# A nanobody against a bacterial calcineurin-like phosphoesterase domain-containing protein

Target sequence: MEETCYSIDIQGARIIALNSHRQQADQVPWLEERLKNNPNRWTIVTFHHPILSSAKGRDNKELRDLWKPVFDKYKVDLVLQGHDHTYARAGFEKVPSSINAKQKSGTMYVVSVSGSKMYDLVPQDWMARRGEDTQLYQIVRVERDRIVYESRTATGEKYDAFELRKRPGRANDLIDRNPKTPERRRPATKPPAE

Starting nanobody, numbered sequentially like the target: QVQLVESGGGLVQAGGSLRLSCAASGRNSRTLVVGWFRQAPGKEREIVGAINLILLNTYYADSVRGRVTISRDYAQNTVYLQMNSLKPEDTAVYYCAATNLIILGEIELEELYAYWGQGTQVTVSS

Structure prediction before any mutation:
């Protein structure tokens, strides 16, 4: 399957799936058209390789420089990223705009990857909730004036949660619903001797 | 709200093939994730495979990987489970399940599925 770049309108949201594997620059004009001509109250973007990465050695600065300014220009509400085999959710006020560094992005960023493959999480200032070595799934409910997000463990326990509340003409409000349970982190391991 | 109807079950000889269908109907019947589960006598219900109809990713349980394929008929709001190289241990009641929630990430967890069909029997004779 070579073409995975598409969008769908559902439940008052436009969901835009980008292909982070190839032809990333070629997708920008299409992405801008989908964002500019969006009649929905909510915009969600999803893709595999994160632009705000939680795992050691997996930062994608080139991709971030290409796509994040577009997300900031069109005020994307929620970005859901995979790949890193770790979990991180942004502090809503911790991600600056790529267009105006004196302003916040207004976009909520999440990295979450399923499976048992373990990568080391690299804590960063943008993160408000972190997770390692834990299988998680995400439920997103879209309502007219809010998005309700939950991340749950494989046994159904809530690990993270938040709401985005739509405010016409200004940035969304965030209601943090983090259950404040201990973050699941791997025990520190000694580095190999050099 | 969402009603799911399975069809295509029956008796088949080992090594044979069978295609199950899951048709969704009802007001607001657009399903976003569809899963196939099965339950053999005396065993817990287990996932066979699933598809996220928005993200188009699939999941297949290890016990059936390589032998099953999930496909869709978008116009008819129908999802299919094609099963090949059937074995007697595939004998079970097969359930279609779905959610109309936007799910991102793993789709193999039973807790995700709010709507369930009545089930269709698949019997594989040796």

All structures and binding outcomes here came from computational prediction, and none was measured.

## CDR3 along the target's V140 strand

Round 1 made I102N+E106D in the nanobody's CDR3, and predicted binding was greatly reduced relative to the baseline, the best design so far and at this point the starting one. I102 had rested against the target's I15 and V140, with its backbone hydrogen-bonded to that of V140. E106 had lain against the target's S114 and hydrogen-bonded to the backbone of G115. The double variant could not be placed reliably on the target. Asparagine put a polar amide into a hydrophobic site, and aspartate shortened the reach of the acid. Either could have mattered, and both were dropped.

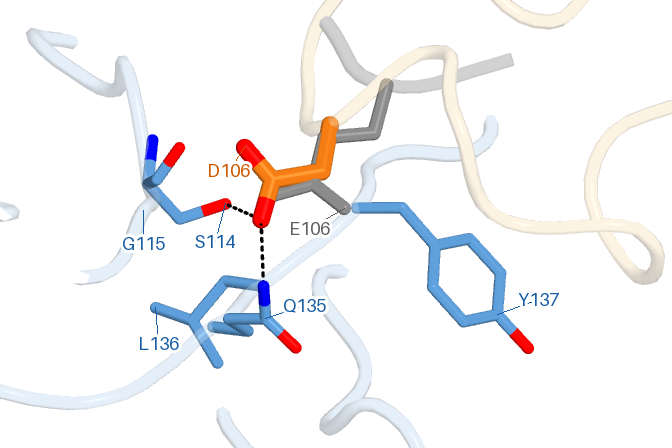
E106D beside the target's S114, G115 and Y137, with the old side chain in gray, the new one in orange and target residues in blue. Throughout, dashed lines are the polar contacts of just the one model drawn; the text goes by what most predictions agree on, which may be fewer bonds.

In round 2, I102P alone was predicted to weaken binding, and it was discarded. The model gave no trustworthy arrangement of the complex, so the explanation rests on chemistry. Proline lacks a backbone NH and restricts the shape of the chain, which probably suited it poorly to a position that paired backbone to backbone with the target's V140. Its ring also could not be expected to reach I15 as isoleucine had.

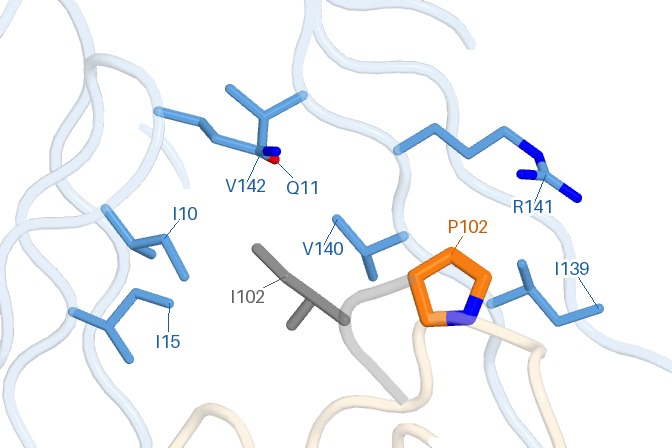
I102P among the target's I10, I15, V140 and V142.

## The patch around the target's Y6, I10 and I15

The CDR1 replacement L32H ranked lower than the baseline in round 3 and was not kept. L32 had made a hydrophobic contact with the target's I10, whereas the histidine variant had no dependable binding position. A flat, polar imidazole was plausibly a poorer partner for that aliphatic side chain.

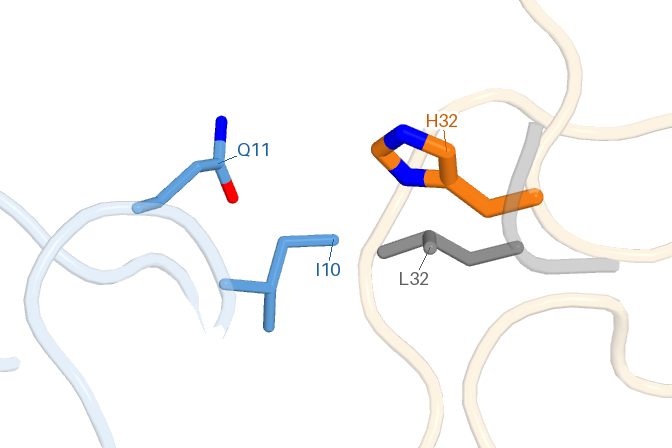
L32H next to the target's I10 and Q11.

Round 4 tried L55I in CDR2 and left predicted binding essentially unchanged. Leucine had only grazed the target's Y6 and T46. Isoleucine settled against T46, and the nanobody's E106 picked up a contact with the target's Q135. These added contacts brought no clear benefit, so L55 stayed.

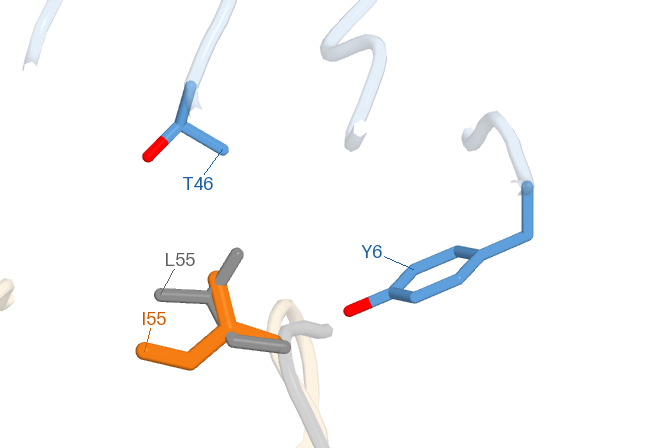
L55I with the target's Y6 and T46.

## The CDR3 stretch facing the target's Q138 to V140

With I102Y, in round 5, the nanobody was predicted to bind more weakly. Its placement became uncertain, so no new contacts could be read. Tyrosine offered plenty of hydrophobic surface, but its long, rigid ring and hydroxyl may not have fitted where isoleucine met the target's I15 and V140. Every variant that altered position 102 had ranked lower, suggesting a need for a compact aliphatic side chain on an ordinary backbone. I102 was retained.

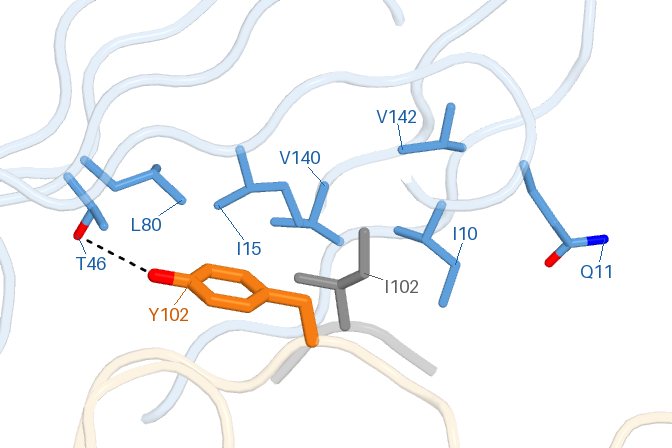
I102Y surrounded by the target's I15, T46, L80 and V140.

Predicted binding was reduced by G105S in round 6. G105 had only brushed the target's Q138, and the serine variant yielded no well-defined complex, so the contacts did not explain the loss. The glycine directly followed the nanobody's L104, whose backbone hydrogen-bonded to that of Q138. The loop may have needed glycine's flexibility or small size to turn there, and G105 remained.

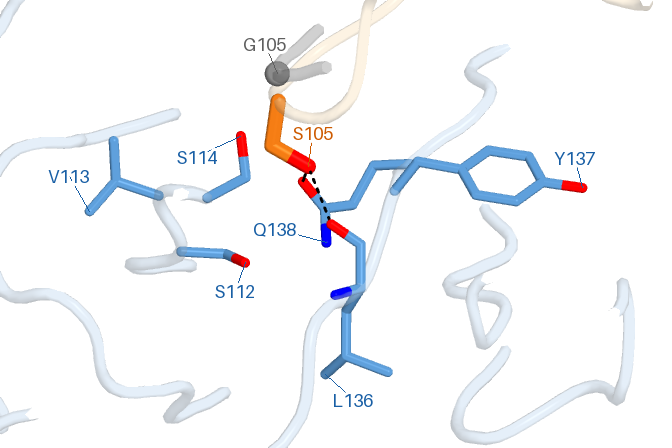
G105S near the target's S112, S114, Y137 and Q138.

## CDR1 over the target's I8 and I10

Round 7 removed a CDR1 side chain with R30G, and the design ranked about level with the baseline. R30 had lain across the target's I8 and I10, presumably using the hydrocarbon part of its side chain. Glycine kept only a faint touch on I10 and Q11. The arginine's packing therefore seemed dispensable, though with nothing gained the baseline stood.

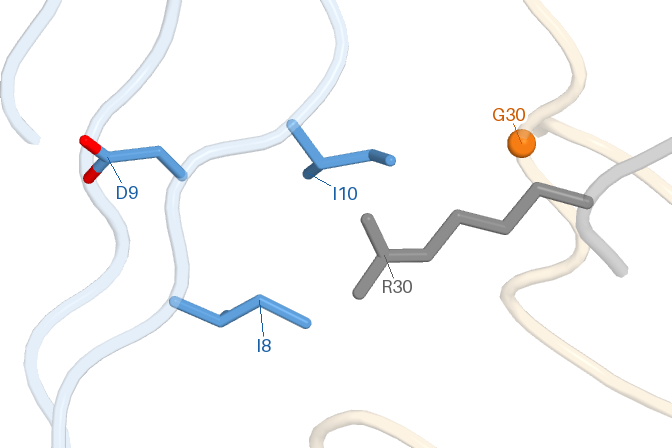
R30G beside the target's I8, D9 and I10.

L32Q, in round 8, was predicted to weaken binding and was set aside. As with histidine, the model could not settle on a complex once a polar side chain took the place of the leucine touching the target's I10. Glutamine is flexible and not much larger than leucine, so the two results together pointed more to lost hydrophobic character than to crowding.

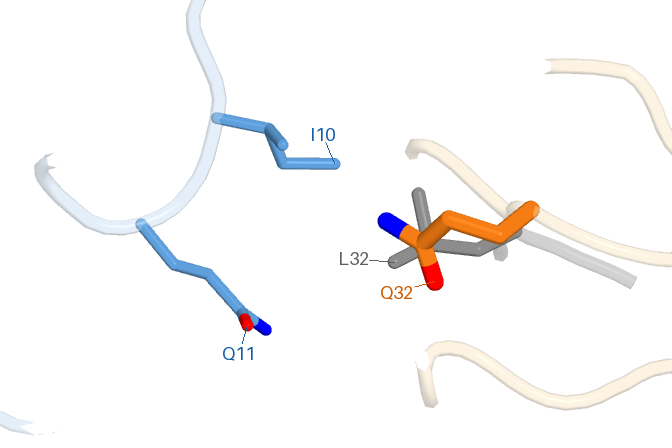
L32Q alongside the target's I10 and Q11.

In round 9, R30S made no appreciable difference to predicted binding and was not adopted. Serine held no consistent contact with the target, giving up the arginine's packing on I8 and I10 at no evident cost. Although the nanobody's positions 30 and 32 both met I10, position 32 appeared to matter much more.

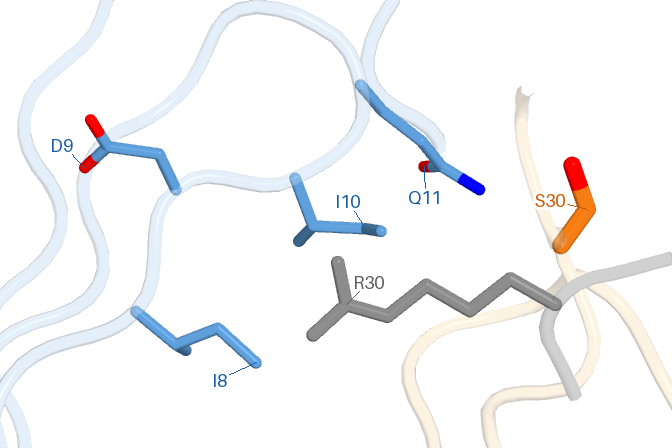
R30S near the target's I8, D9, I10 and Q11.

Predicted binding was also unchanged by R30K in round 10. Lysine preserved the positive charge but only skimmed the target's I10, while the nanobody's E106 gained a contact with the target's Q135. Charged and neutral replacements had performed alike, so charge at position 30 seemed unimportant despite the nearby target residue D9. The baseline kept arginine.

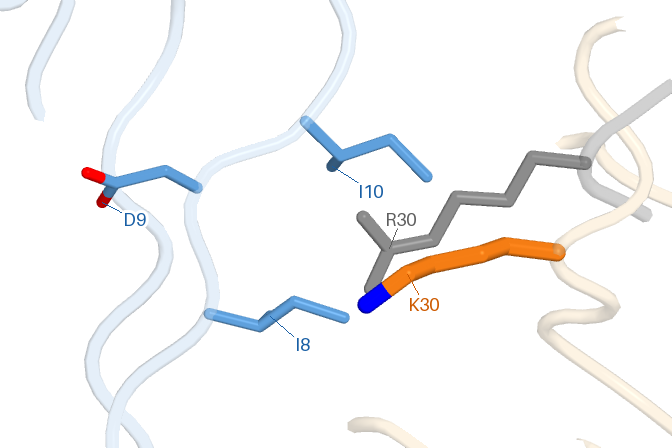
R30K with the target's I8, D9 and I10.

Round 11 tested R30T, which ranked about the same as the baseline and was not carried forward. Threonine kept contact with the target's I10 but not I8, and the nanobody's E106 again touched the target's Q135. Position 30 had now accepted long, short and absent side chains, as might be expected at a forgiving edge of the interface.

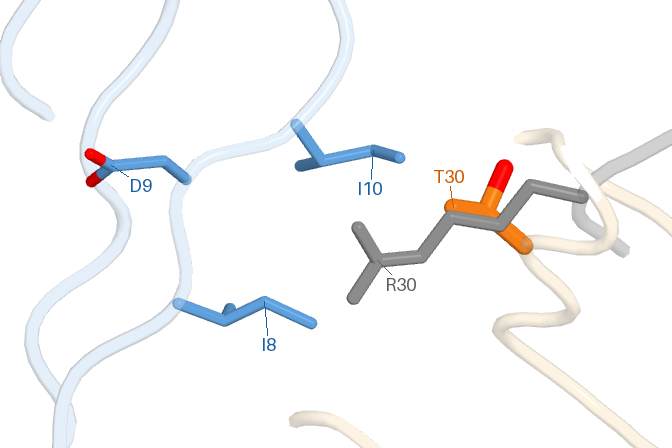
R30T next to the target's I8, D9 and I10.

## CDR3 at the target's Y137, and the CDR2 loop

The CDR3 replacement E106R was predicted to strengthen binding greatly in round 12, and it became the new baseline. Glutamate had touched the target's S114 and hydrogen-bonded to the backbone of G115. Arginine gave up those contacts and lay against the target's Y137, while the nanobody's L112 gained packing on the target's I139.

A long side chain ending in a flat, positively charged guanidinium is a good partner for an aromatic ring, which may account for the gain. The charge reversal could also have contributed. Because this was a single replacement, it showed that the glutamate's hydrogen bond could profitably be traded away in the model.

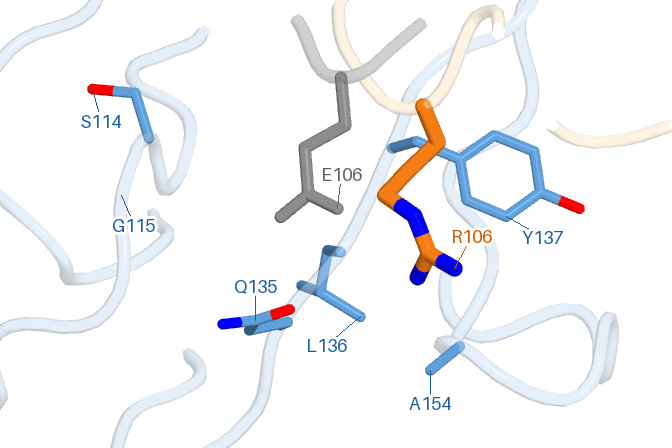
E106R among the target's S114, G115, Y137 and A154.

Round 13 added N57T in CDR2; predicted binding was improved, and the replacement joined the baseline. Neither asparagine nor threonine had a lasting contact with the target. Elsewhere, the nanobody's R106 gained a hydrogen bond to the backbone of the target's A154. Its N100 lost a backbone hydrogen bond to the target's Q11, and its I103 lost packing on the target's I139. These mixed, distant changes did not explain the improvement. Threonine's preference for an extended backbone might have steadied CDR2, but that remained conjecture.

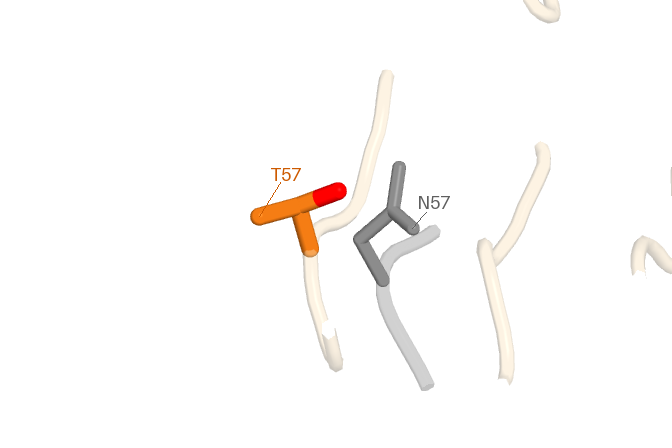
N57T, with no target residue close enough to be drawn.

## Aliphatic side chains facing the target's I8, I15 and I139

In round 14, L32I+L53P, spanning CDR1 and CDR2, ranked lower than the baseline, and neither replacement was kept. I32 still met the target's I10, and P53 only grazed I8, as L53 had. The nanobody's N100 even recovered its backbone hydrogen bond to the target's Q11, so the contacts offered no clear cause. Proline may have strained CDR2 just before residue 54, which hydrogen-bonded to the target's Y6, or isoleucine's branching may have fitted less well at position 32. The two effects could not be separated.

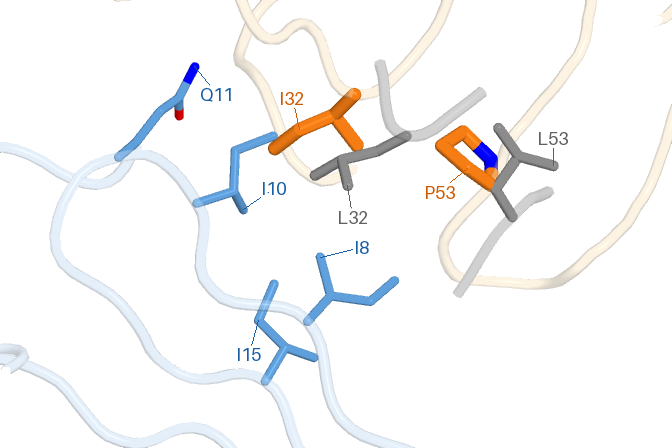
L32I+L53P with the target's I8, I10, Q11 and I15.

Round 15 combined I54L in CDR2 with I103L in CDR3, giving a design that was predicted to bind more tightly and became the baseline. L54 preserved the backbone hydrogen bond to the target's Y6 and the packing on I15. I103 had been only lightly in touch with the target's Q138, whereas L103 lay against I139. The nanobody's L32 also reached the target's I8, and its N100 gained a hydrogen bond to Q11.

Leucine branches farther from the backbone than isoleucine, which may have let these side chains sit more comfortably on the target's strands. The visible change was greater at position 103, but neither replacement was tested alone, so the credit belonged to the pair.

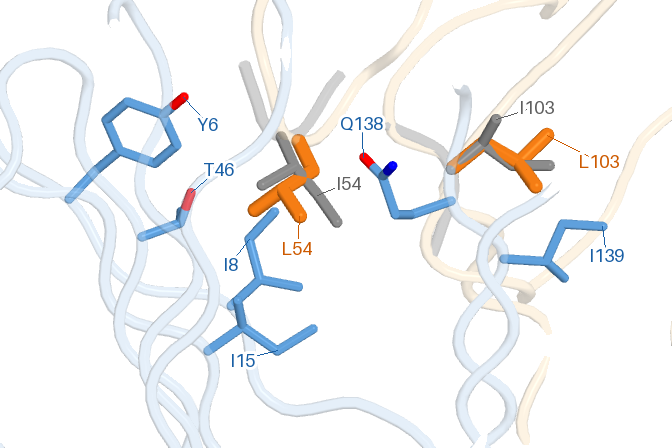
I54L+I103L with the target's Y6, I15, Q138 and I139.

With L103T in round 16, predicted binding was sharply reduced, and leucine stayed. Threonine lost the packing on the target's I139 and made only glancing contact with Q138. The nanobody's L32 also lost the target's I8, and its N100 lost both its hydrogen bond and its packing with Q11. A shorter, more polar side chain probably could not cover I139, and the distant losses suggested that this contact helped seat the neighbouring loops. The result showed that position 103 was sensitive, without establishing how much I103L had contributed in round 15.

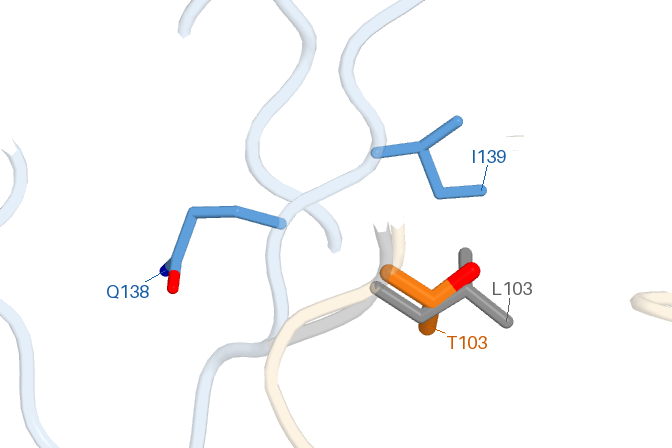
L103T beside the target's Q138 and I139.

## What the target wants from a binder

The best design was the one from round 15, carrying I54L+N57T+I103L+E106R. It ranked far higher than the starting nanobody, and its interface was modelled with confidence.

Final sequence: QVQLVESGGGLVQAGGSLRLSCAASGRNSRTLVVGWFRQAPGKEREIVGAINLLLLTTYYADSVRGRVTISRDYAQNTVYLQMNSLKPEDTAVYYCAATNLILLGRIELEELYAYWGQGTQVTVSS

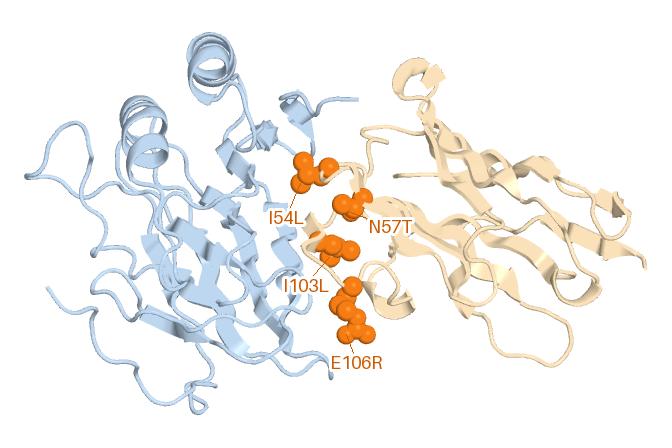
The whole final complex, with the target in pale blue, the nanobody in pale orange and the side chains that differ from the start as orange spheres.

The predictions favored a CDR3 running along the target's strand from Y137 to R141, with the nanobody's I102 and L104 paired through their backbones to the target's V140 and Q138. Aliphatic side chains lined this stretch: I102 against the target's I15 and V140, and L103 against I139. Glycine was preferred to serine at nanobody position 105. Arginine at 106, lying on the target's Y137 and hydrogen-bonding to the backbone of A154, gave the largest predicted gain. The nanobody's L101, L104 and L109 added packing on the target's I139 and R141, L80 and Q138, and Y137 respectively, but were never varied.

On the neighbouring patch, the predictions favored the nanobody's L32 over the target's I8 and I10, and an aliphatic residue at 54 against I15, with a backbone hydrogen bond to Y6. The nanobody's L56 on Y6 and N100 on Q11 completed this side, both untested. Threonine was preferred at nanobody position 57 for no evident reason, while position 30 was permissive and 55 accepted leucine or isoleucine.

The predictions argued against polar side chains at nanobody positions 32 and 103, proline or a bulky aromatic at 102, and a return to an acid at 106. I102N+E106D and L32I+L53P were disfavored as pairs, with their individual effects unresolved.